Side-chain swaps in a nanobody against a bacterial short-chain dehydrogenase/reductase

Target, a bacterial short-chain dehydrogenase/reductase (SDR): MKTVLITGTTSGIGKAFAEKFAYEGYNLILAARNEQKLKQQQAALQETYHVAVKYIAQDLTQENAAGLIMADIDKWKATIDVLVNNAGFNECGFFTDTSLDRELEMINMHIRFVTELTKRILVHMKENGYGRILNVGSTGSFIPSPTDAVYSATKAYIMSFSNALRGELSKTGIKITTLCPGATKTEFAAKANIQNTLLFKIAVMNPEKVVGIAYRKMMKGRRLVIPGIYNKLLVVFSKVMPISLTNRITVFMMR

Starting nanobody: EVQLVESGGGLVKPGGSLRLSCAASGFTSDPIMMAWFRQAPGKEREFVSAILDDGSIVYARSVKGRFTISRDNAKNSLYLQMNSLRAEDTAVYYCAASESFRALKNRGAYDYWGQGTLVTVSS

Folding the sequences together gives this model.
């Protein structure tokens, strides 16, 4: 009997996770901001995969978001076997030029919300003796990122938080996996010349493939998933390069 | 003392129709899920259809387009309109309810069951 709670499900990797878990026969609880898209997503997933779907329309940047989600879960008396902490966004640009309000919202969603939701869900998982938690990080968890200072810092938080919790849960039936998808997004493409465009296209993975790899690895209880060989190599190179050189390369690519 | 009582079963010719009813009583709160299951002779009990408390509906592939589930919250009743009945629809039909959000198709997810009503589709 399996139920998954997925945050940020109306687009991108989150949408692909909802489809993958529905395909695997999970009942779903979807949390995102846009109620109209959630209602459409509920109907489509139930029609296609014949699983039960509930949704929670909630702005995950708000202080009380995790508490409100837990209130619905308690009302439904739902057992959460899998948690996918995927909700997130980025505000790209030099720190002196970006919106403070957006940066604080990012902290509230990536750090505060994820921390609180994970803590409250772990109470349920410990009572049941089983759980799988997937936290969506980034290659930015490993690589300092000028023009993404707050974003990369929140993703480093996710990595450190996940690793510490995994140590605490090592003798339990609860496994935490960090997914670090590549940072091969439009910001790099917008700055890159023709040669960099070819490398960008080679490194890009579609969301369905990322999620397929992540699903298999998290169900096996793996600690870390970095999809794609190019992204693995990028992380390895970042560990052997001085941070000042990595910063200069990143700033060059973003200008 | 939750009780689920099915009615409406009977004998019908192939292509015919039946409407099953399930009267529910004794719930302290409205069920999150209500469902119909069926058990043919010599087979395991299988999922037919379910309706959630928000009105959303799921059908098994074998009955989609022929069966319609509905729920009257004021009367606390569950219905199954069965059209275009086939010999393989012959089974005891069970009403089930859960006060928890769980896997729809797993009979173990349902806390309460009715006694069943027999539907026979035969020439």
């Amino acid at each position: 009997m399996k139920t998954v709670l997925i945050t940020g499900t109306t687009s991108g990797i989150g949408k692909a996770f909802a489809e993958k878990f529905a395909y695997e026969g999970y009942n779903l609880i979807l949390a995102a901001r846009n109620e109209q898209k959630l209602k459409q997503q509920q109907a489509a997933l139930q029609e296609t995969y014949h699983v039960a779907v509930k949704y929670i329309a909630q702005d995950l940047t708000q202080e009380n978001a995790a508490g409100l989600i837990m209130a619905d879960i308690d009302k439904w008396k739902a057992t959460i076997d899998v948690l996918v902490n995927n909700a997130g966004f980025n505000e790209c640009g030099f720190f002196t030029d970006t919106s403070l309000d957006r940066e604080l919202e990012m902290i509230n969603m990536h750090i505060r919300f994820v921390t609180e939701l994970t803590k409250r869900i772990l109470v349920h998982m410990k009572e049941n003796g089983y759980g799988r938690i997937l936290n969506v990080g980034s290659t930015g968890s490993f690589i300092p990122s000028p023009t993404d200072a707050v974003y990369s810092a929140t993703k480093a938080y996710i990595m450190s938080f996940s690793n510490a919790l995994r140590g605490e849960l090592s003798k339990t039936g609860i496994k935490i996996t960090t997914l670090c998808p590549g940072a091969t997004k439009t910001e790099f493409a917008a700055k890159a010349n023709i040669q960099n465009t070819l490398l960008f296209k080679i490194a890009v993975m579609n969301p369905e493939k990322v999620v397929g790899i992540a699903y298999r690895k998290m169900m096996k209880g793996r600690r870390l998933v970095i999809p794609g060989i190019y992204n693995k190599l990028l992380v390895v190179f970042s560990k052997v390069m001085p941070i000042s050189l990595t910063n200069r390369i990143t700033v060059f690519m973003m200008r | 003392e939750v009780q689920l009582v099915e009615s409406g079963g009977g004998l019908v010719k192939p292509g015919g129709s039946l409407r099953l009813s399930c009267a529910a009583s004794g719930f302290t709160s409205d069920p999150i899920m209500m469902a119909w299951f069926r058990q043919a002779p010599g087979k395991e009990r299988e999922f037919v259809s379910a309706i959630l408390d928000d009105g959303s509906i799921v059908y098994a592939r074998s009955v989609k387009g022929r069966f319609t589930i509905s729920r009257d919250n004021a009367k606390n009743s569950l219905y199954l309109q069965m059209n275009s009945l086939r010999a393989e629809d012959t089974a005891v039909y069970y009403c089930a309810a859960s006060e928890s959000f769980r896997a729809l198709k797993n009979r173990g997810a349902y806390d309460y069951w009715g006694q069943g009503t027999l539907v026979t589709v035969s020439s």

The site comprised a target helix bearing Q42, Q46 and E47, the following stretch from H50 to K54, and a neighbouring patch around T3, N27, I29 and W76. The nanobody met the helix largely through CDR2 and the patch largely through CDR3, with both loops reaching the stretch between. Numbering is sequential along each chain and follows no antibody scheme. All structures and effects on binding were computed, not measured.

The first variant made two CDR3 swaps, A103L and A109G. A103 had rested against target M1, which A109 only grazed. Predicted affinity fell steeply relative to the start. No reliable pose emerged, so contacts could not explain the loss, and neither swap could be singled out.

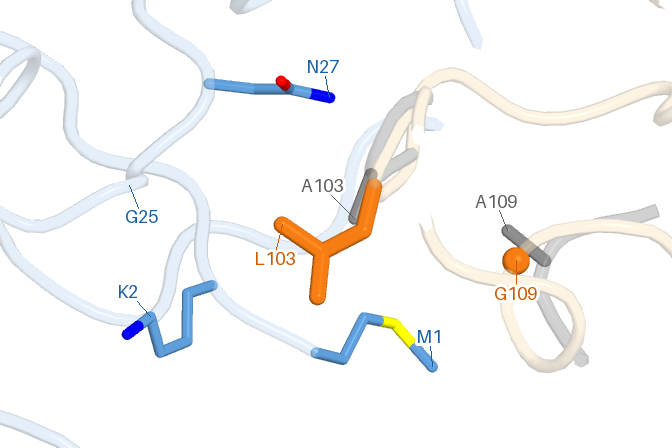
A103L and A109G, with old side chains in gray, new ones in orange, and target M1, K2, G25 and N27 in blue. Each close-up shows one of several predicted models, with close polar atoms joined by dashes; the description keeps to bonds found in a majority of the models.

L104Y replaced a CDR3 leucine that lay against target V51 and A52. With this swap, the binder was expected to bind far less tightly than the start. The complex could not be placed with confidence; the tyrosine ring may have been too bulky for the space.

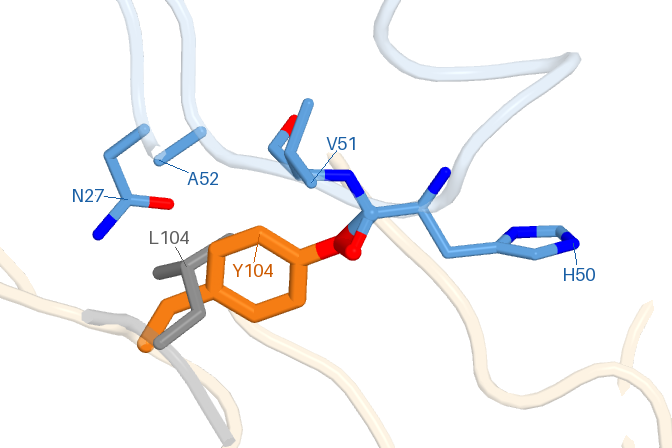
L104Y beside target N27, H50, V51 and A52.

F101V changed the CDR3 residue that nestled among target T3, N27, L28, I29, A52, V53, K54, W76 and A78 and shared a backbone hydrogen bond with W76. Upon this swap, the complex was predicted to form much less readily. The pose became uncertain, probably because valine was too short to fill the largely nonpolar pocket that had held the ring.

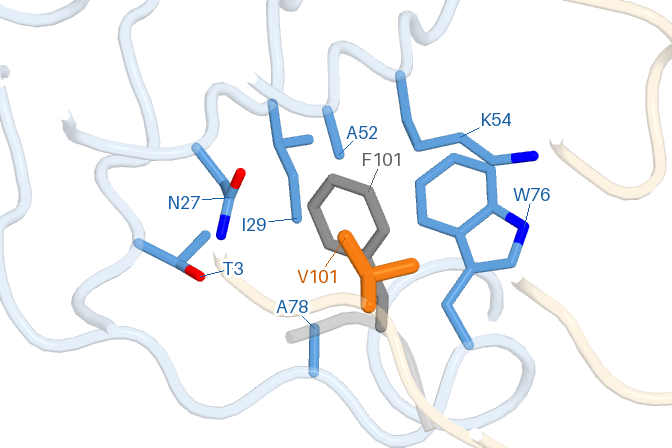
F101V among target T3, N27, I29, A52, K54, W76 and A78.

Next came S100A, at a CDR3 serine that leaned on target K77. It improved predicted binding and became the best design so far. Alanine kept the same contact, leaving the gain without a clear cause, though a methyl group may have suited the lysine's hydrocarbon stem better than a hydroxyl did.

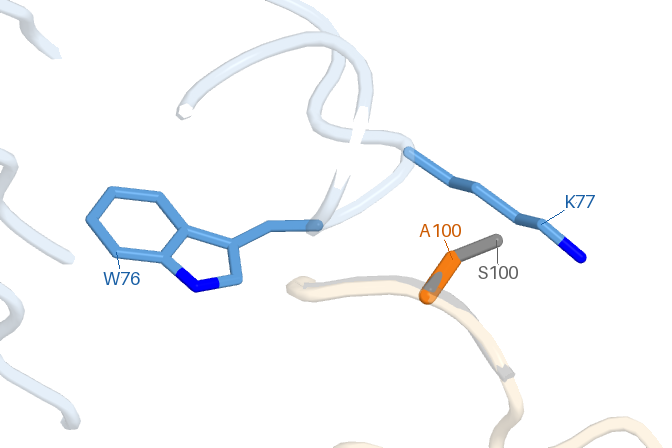
S100A beside target W76 and K77.

V58H, made on top of S100A, altered a CDR2 valine that sat against target Q46 and H50. For this variant, computed affinity dropped sharply. Histidine still touched Q46 but no longer H50. Binder Y59 and R61 also lost hydrogen bonds to target H50, and binder F101 lost touch with target L28. The larger, polar ring apparently disturbed the fit around H50.

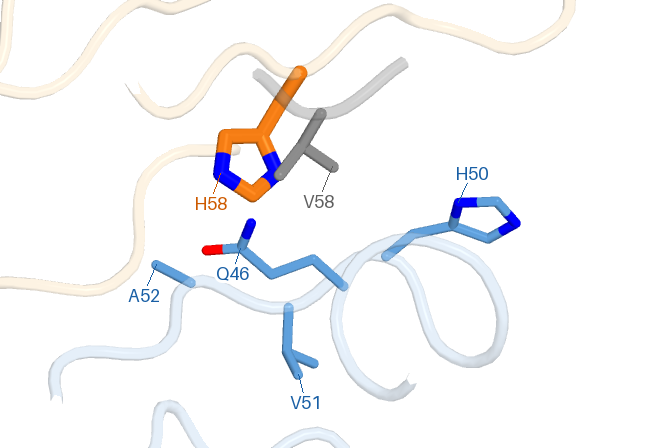
V58H beside target Q46, H50, V51 and A52.

Another variant combined V58I, E99L and A103L. In the best design so far, V58 lay against target Q46 and H50, E99 brushed target W76 and K77, and A103 just reached target N27. The binder was expected to bind more tightly, and all three swaps were kept. I58 and L99 made the same contacts as their predecessors, while L103 settled against target K2 and N27. That added packing was a plausible cause, though it was not isolated. Leucine was evidently acceptable at 103, so the first variant's loss may have come from A109G or from the different surrounding sequence.

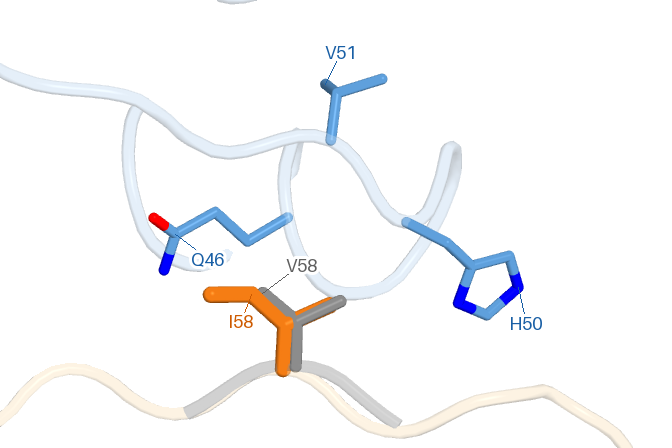
V58I beside target Q46, H50 and V51.

S56H and L103Q replaced a CDR2 serine, by then hydrogen-bonded to target Q42, and the leucine lying on target K2 and N27. The modelled complex formed far less readily and had no dependable pose. Crowding near the helix or the loss of nonpolar packing could each have been responsible.

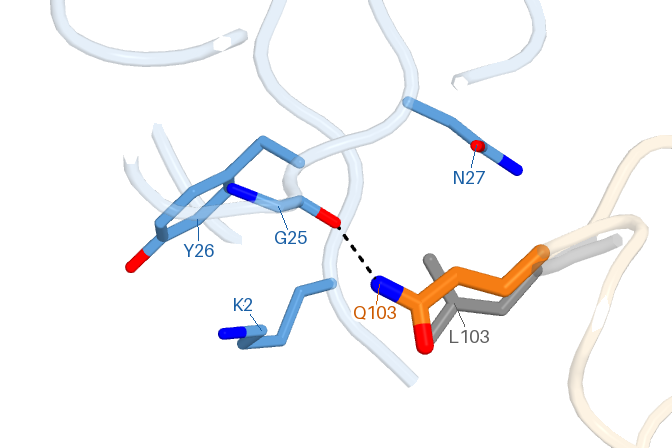
L103Q beside target K2, G25, Y26 and N27.

I58V, L99E and A100S restored three starting residues. I58 had contacted target Q46 and H50, L99 had skimmed target W76 and K77, and A100 had rested on K77. Together the swaps greatly worsened predicted binding. The restored residues touched the same partners, so the contacts offered no explanation. Since binder L103 remained, it seemed insufficient by itself to sustain the earlier gains.

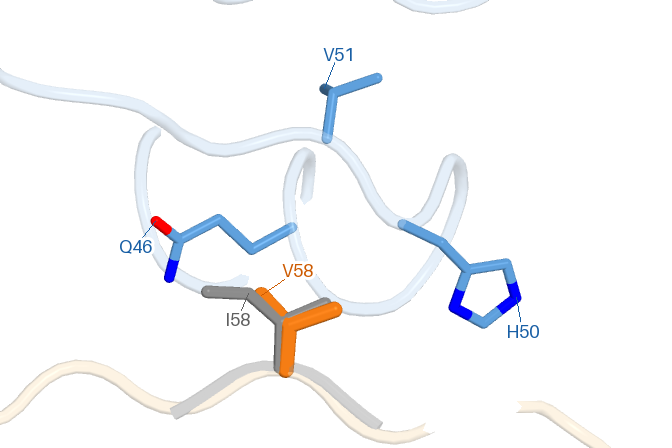
I58V beside target Q46, H50 and V51.

I57T and L104V changed a CDR2 isoleucine that scarcely reached target Q46 and the leucine on target V51 and A52. Predicted affinity rose, making this the best design so far. T57 gained a backbone hydrogen bond to target Q46, V104 kept only A52, and binder I58 now reached A52 too. A smaller residue at 104 may have let CDR2 settle closer, consistent with the tyrosine result, but either swap could have supplied the gain.

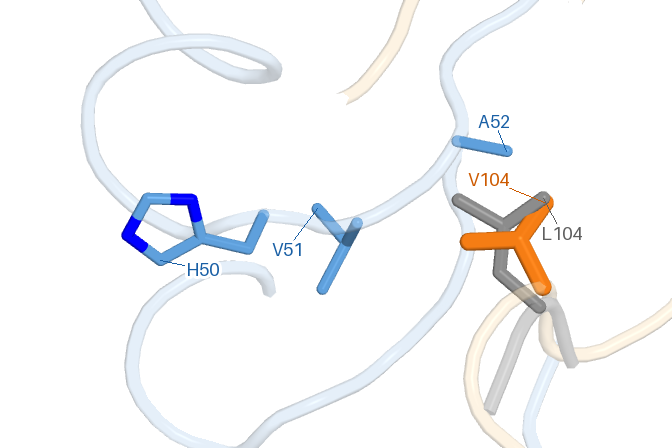
L104V beside target H50, V51 and A52.

I58S and K105N altered two residues that pressed on target H50, with I58 also meeting target Q46 and A52. With these swaps, the binder was expected to bind much less tightly. S58 made only glancing contact with target Q46, H50 and V51, as did N105 with H50. The shorter, polar side chains probably left this loop poorly covered.

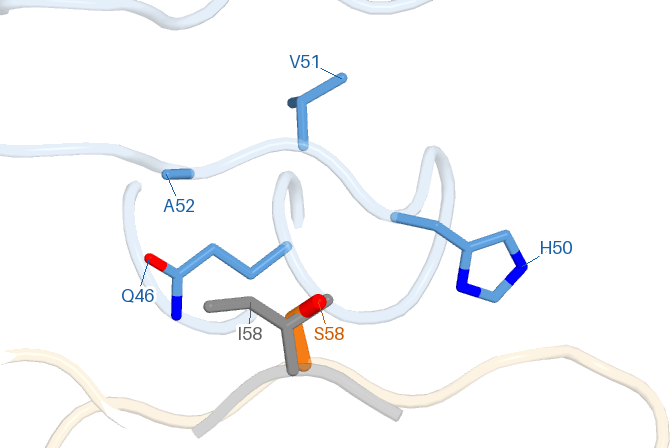
I58S beside target Q46, H50, V51 and A52.

L52K, A100M and F101L came together. L52 in CDR2 had lain on target A52 and K54, A100 on target K77, and F101 in its pocket. The complex was predicted to form far less readily, and no trustworthy pose resulted. A positive charge beside target K54, extra bulk at 100 and the missing aromatic ring were all possible causes.

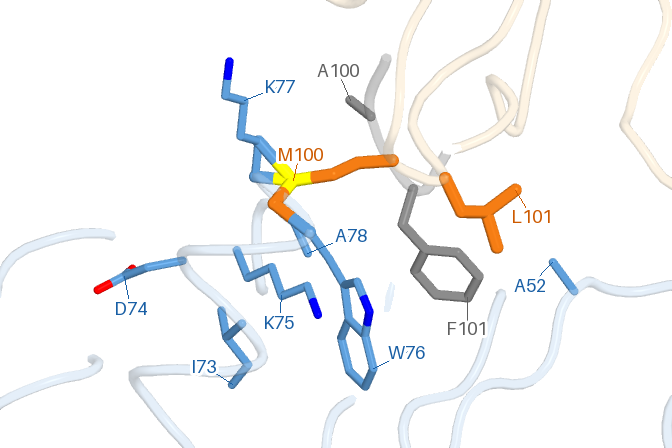
F101L and A100M near target A52 and the stretch from I73 to A78.

The next variant carried A100S, N106R and A109D, all in CDR3. A100 had touched target K77, while the other two had no consistent partner. The combination worsened computed binding. S100 still met K77, R106 grazed target M1, and D109 made no lasting contact. The direction agreed with the earlier preference for alanine at 100, although the new charges may have contributed.

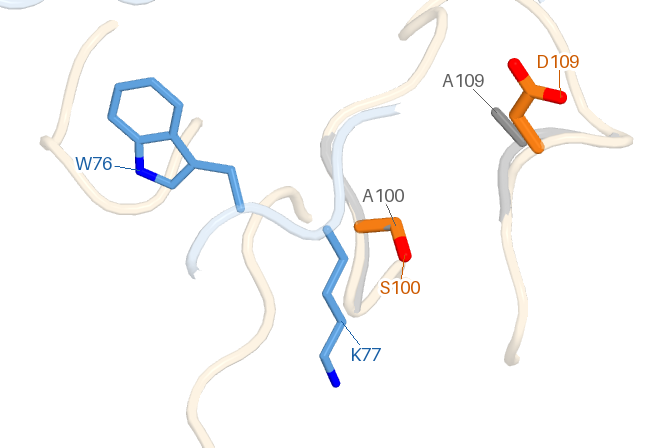
A100S and A109D, shown with target W76 and K77.

I58V, R102T and R107P changed the isoleucine on target Q46, H50 and A52 and two CDR3 arginines. R102 had made a backbone hydrogen bond to target N27, and R107 had no regular contact. Predicted affinity stayed about level, and the swaps were not kept. V58 traded target A52 for V51, and T102 preserved the hydrogen bond, presumably because it did not depend on the arginine side chain. Binder F101 regained target L28, while binder L103 lost target N27.

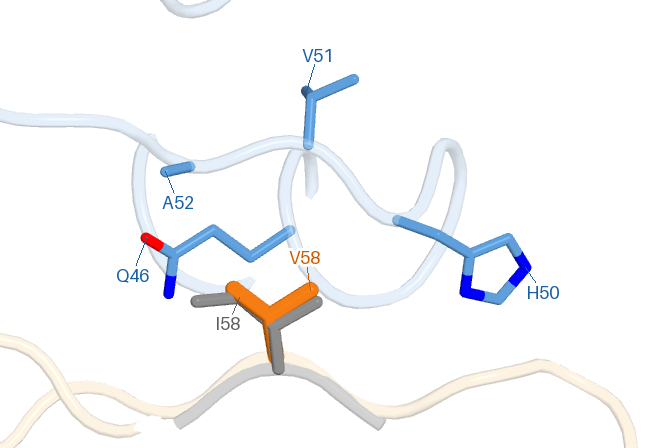
I58V beside target Q46, H50, V51 and A52.

I58V and R102T were also made as a pair, replacing the same isoleucine by target H50 and the same arginine bonded to target N27. The binder was expected to bind about as tightly as the best design so far, which stayed in place. Contacts shifted just as in the preceding variant, suggesting that proline at 107 had mattered little. Valine appeared adequate at 58 here, which hinted that positions 99 and 100 lay behind the loss in the triple reversion.

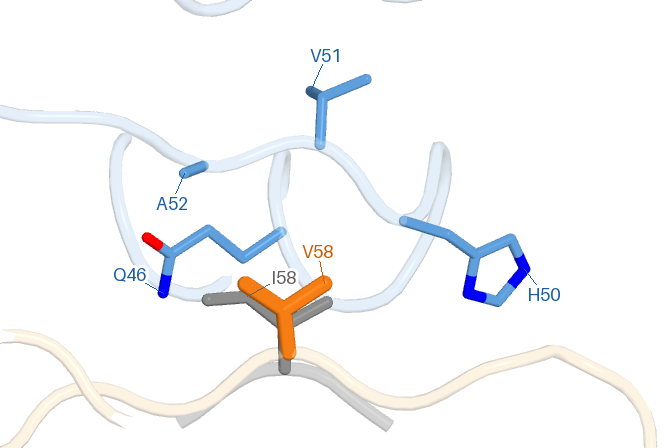
I58V with target Q46, H50, V51 and A52 around it.

The best design overall carried I57T, V58I, E99L, S100A, A103L and L104V. It had a confidently modelled interface and was predicted to bind far better than the start.

Final nanobody: EVQLVESGGGLVKPGGSLRLSCAASGFTSDPIMMAWFRQAPGKEREFVSAILDDGSTIYARSVKGRFTISRDNAKNSLYLQMNSLRAEDTAVYYCAASLAFRLVKNRGAYDYWGQGTLVTVSS

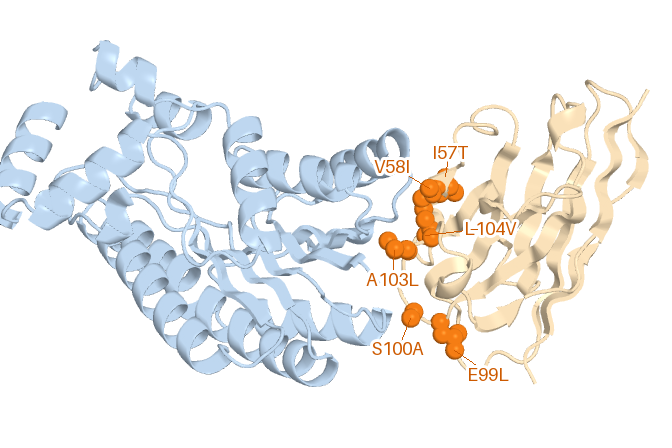
The whole final complex, with the target pale blue, the binder pale orange, and side chains that differ from the start as orange spheres.

For this target, the predictions favored a binder anchored by phenylalanine at 101, in the pocket lined by target I29, A52 and W76. Around it they favored alanine at 100, leucine at 103 and a compact aliphatic residue at 104. Position 58 suited isoleucine or valine, covering target Q46 and H50. Binder T57 and L99 belonged to improved combinations, though, like L103 and V104, neither was tested alone. The favored design also retained salt bridges from binder D53 and K64 to target K54 and E47, respectively, and CDR2 hydrogen bonds to target Q42, Q46 and H50. Binder positions 102 and 107 seemed tolerant of change.

The predictions argued most directly against valine at 101, tyrosine at 104 and histidine at 58, and more mildly against serine at 100. Lysine at 52, histidine at 56, serine at 58, methionine at 100, leucine at 101, glutamine at 103, asparagine at 105 and the swaps at 106 and 109 appeared only in unfavorable combinations, so each remained suspect without being individually implicated.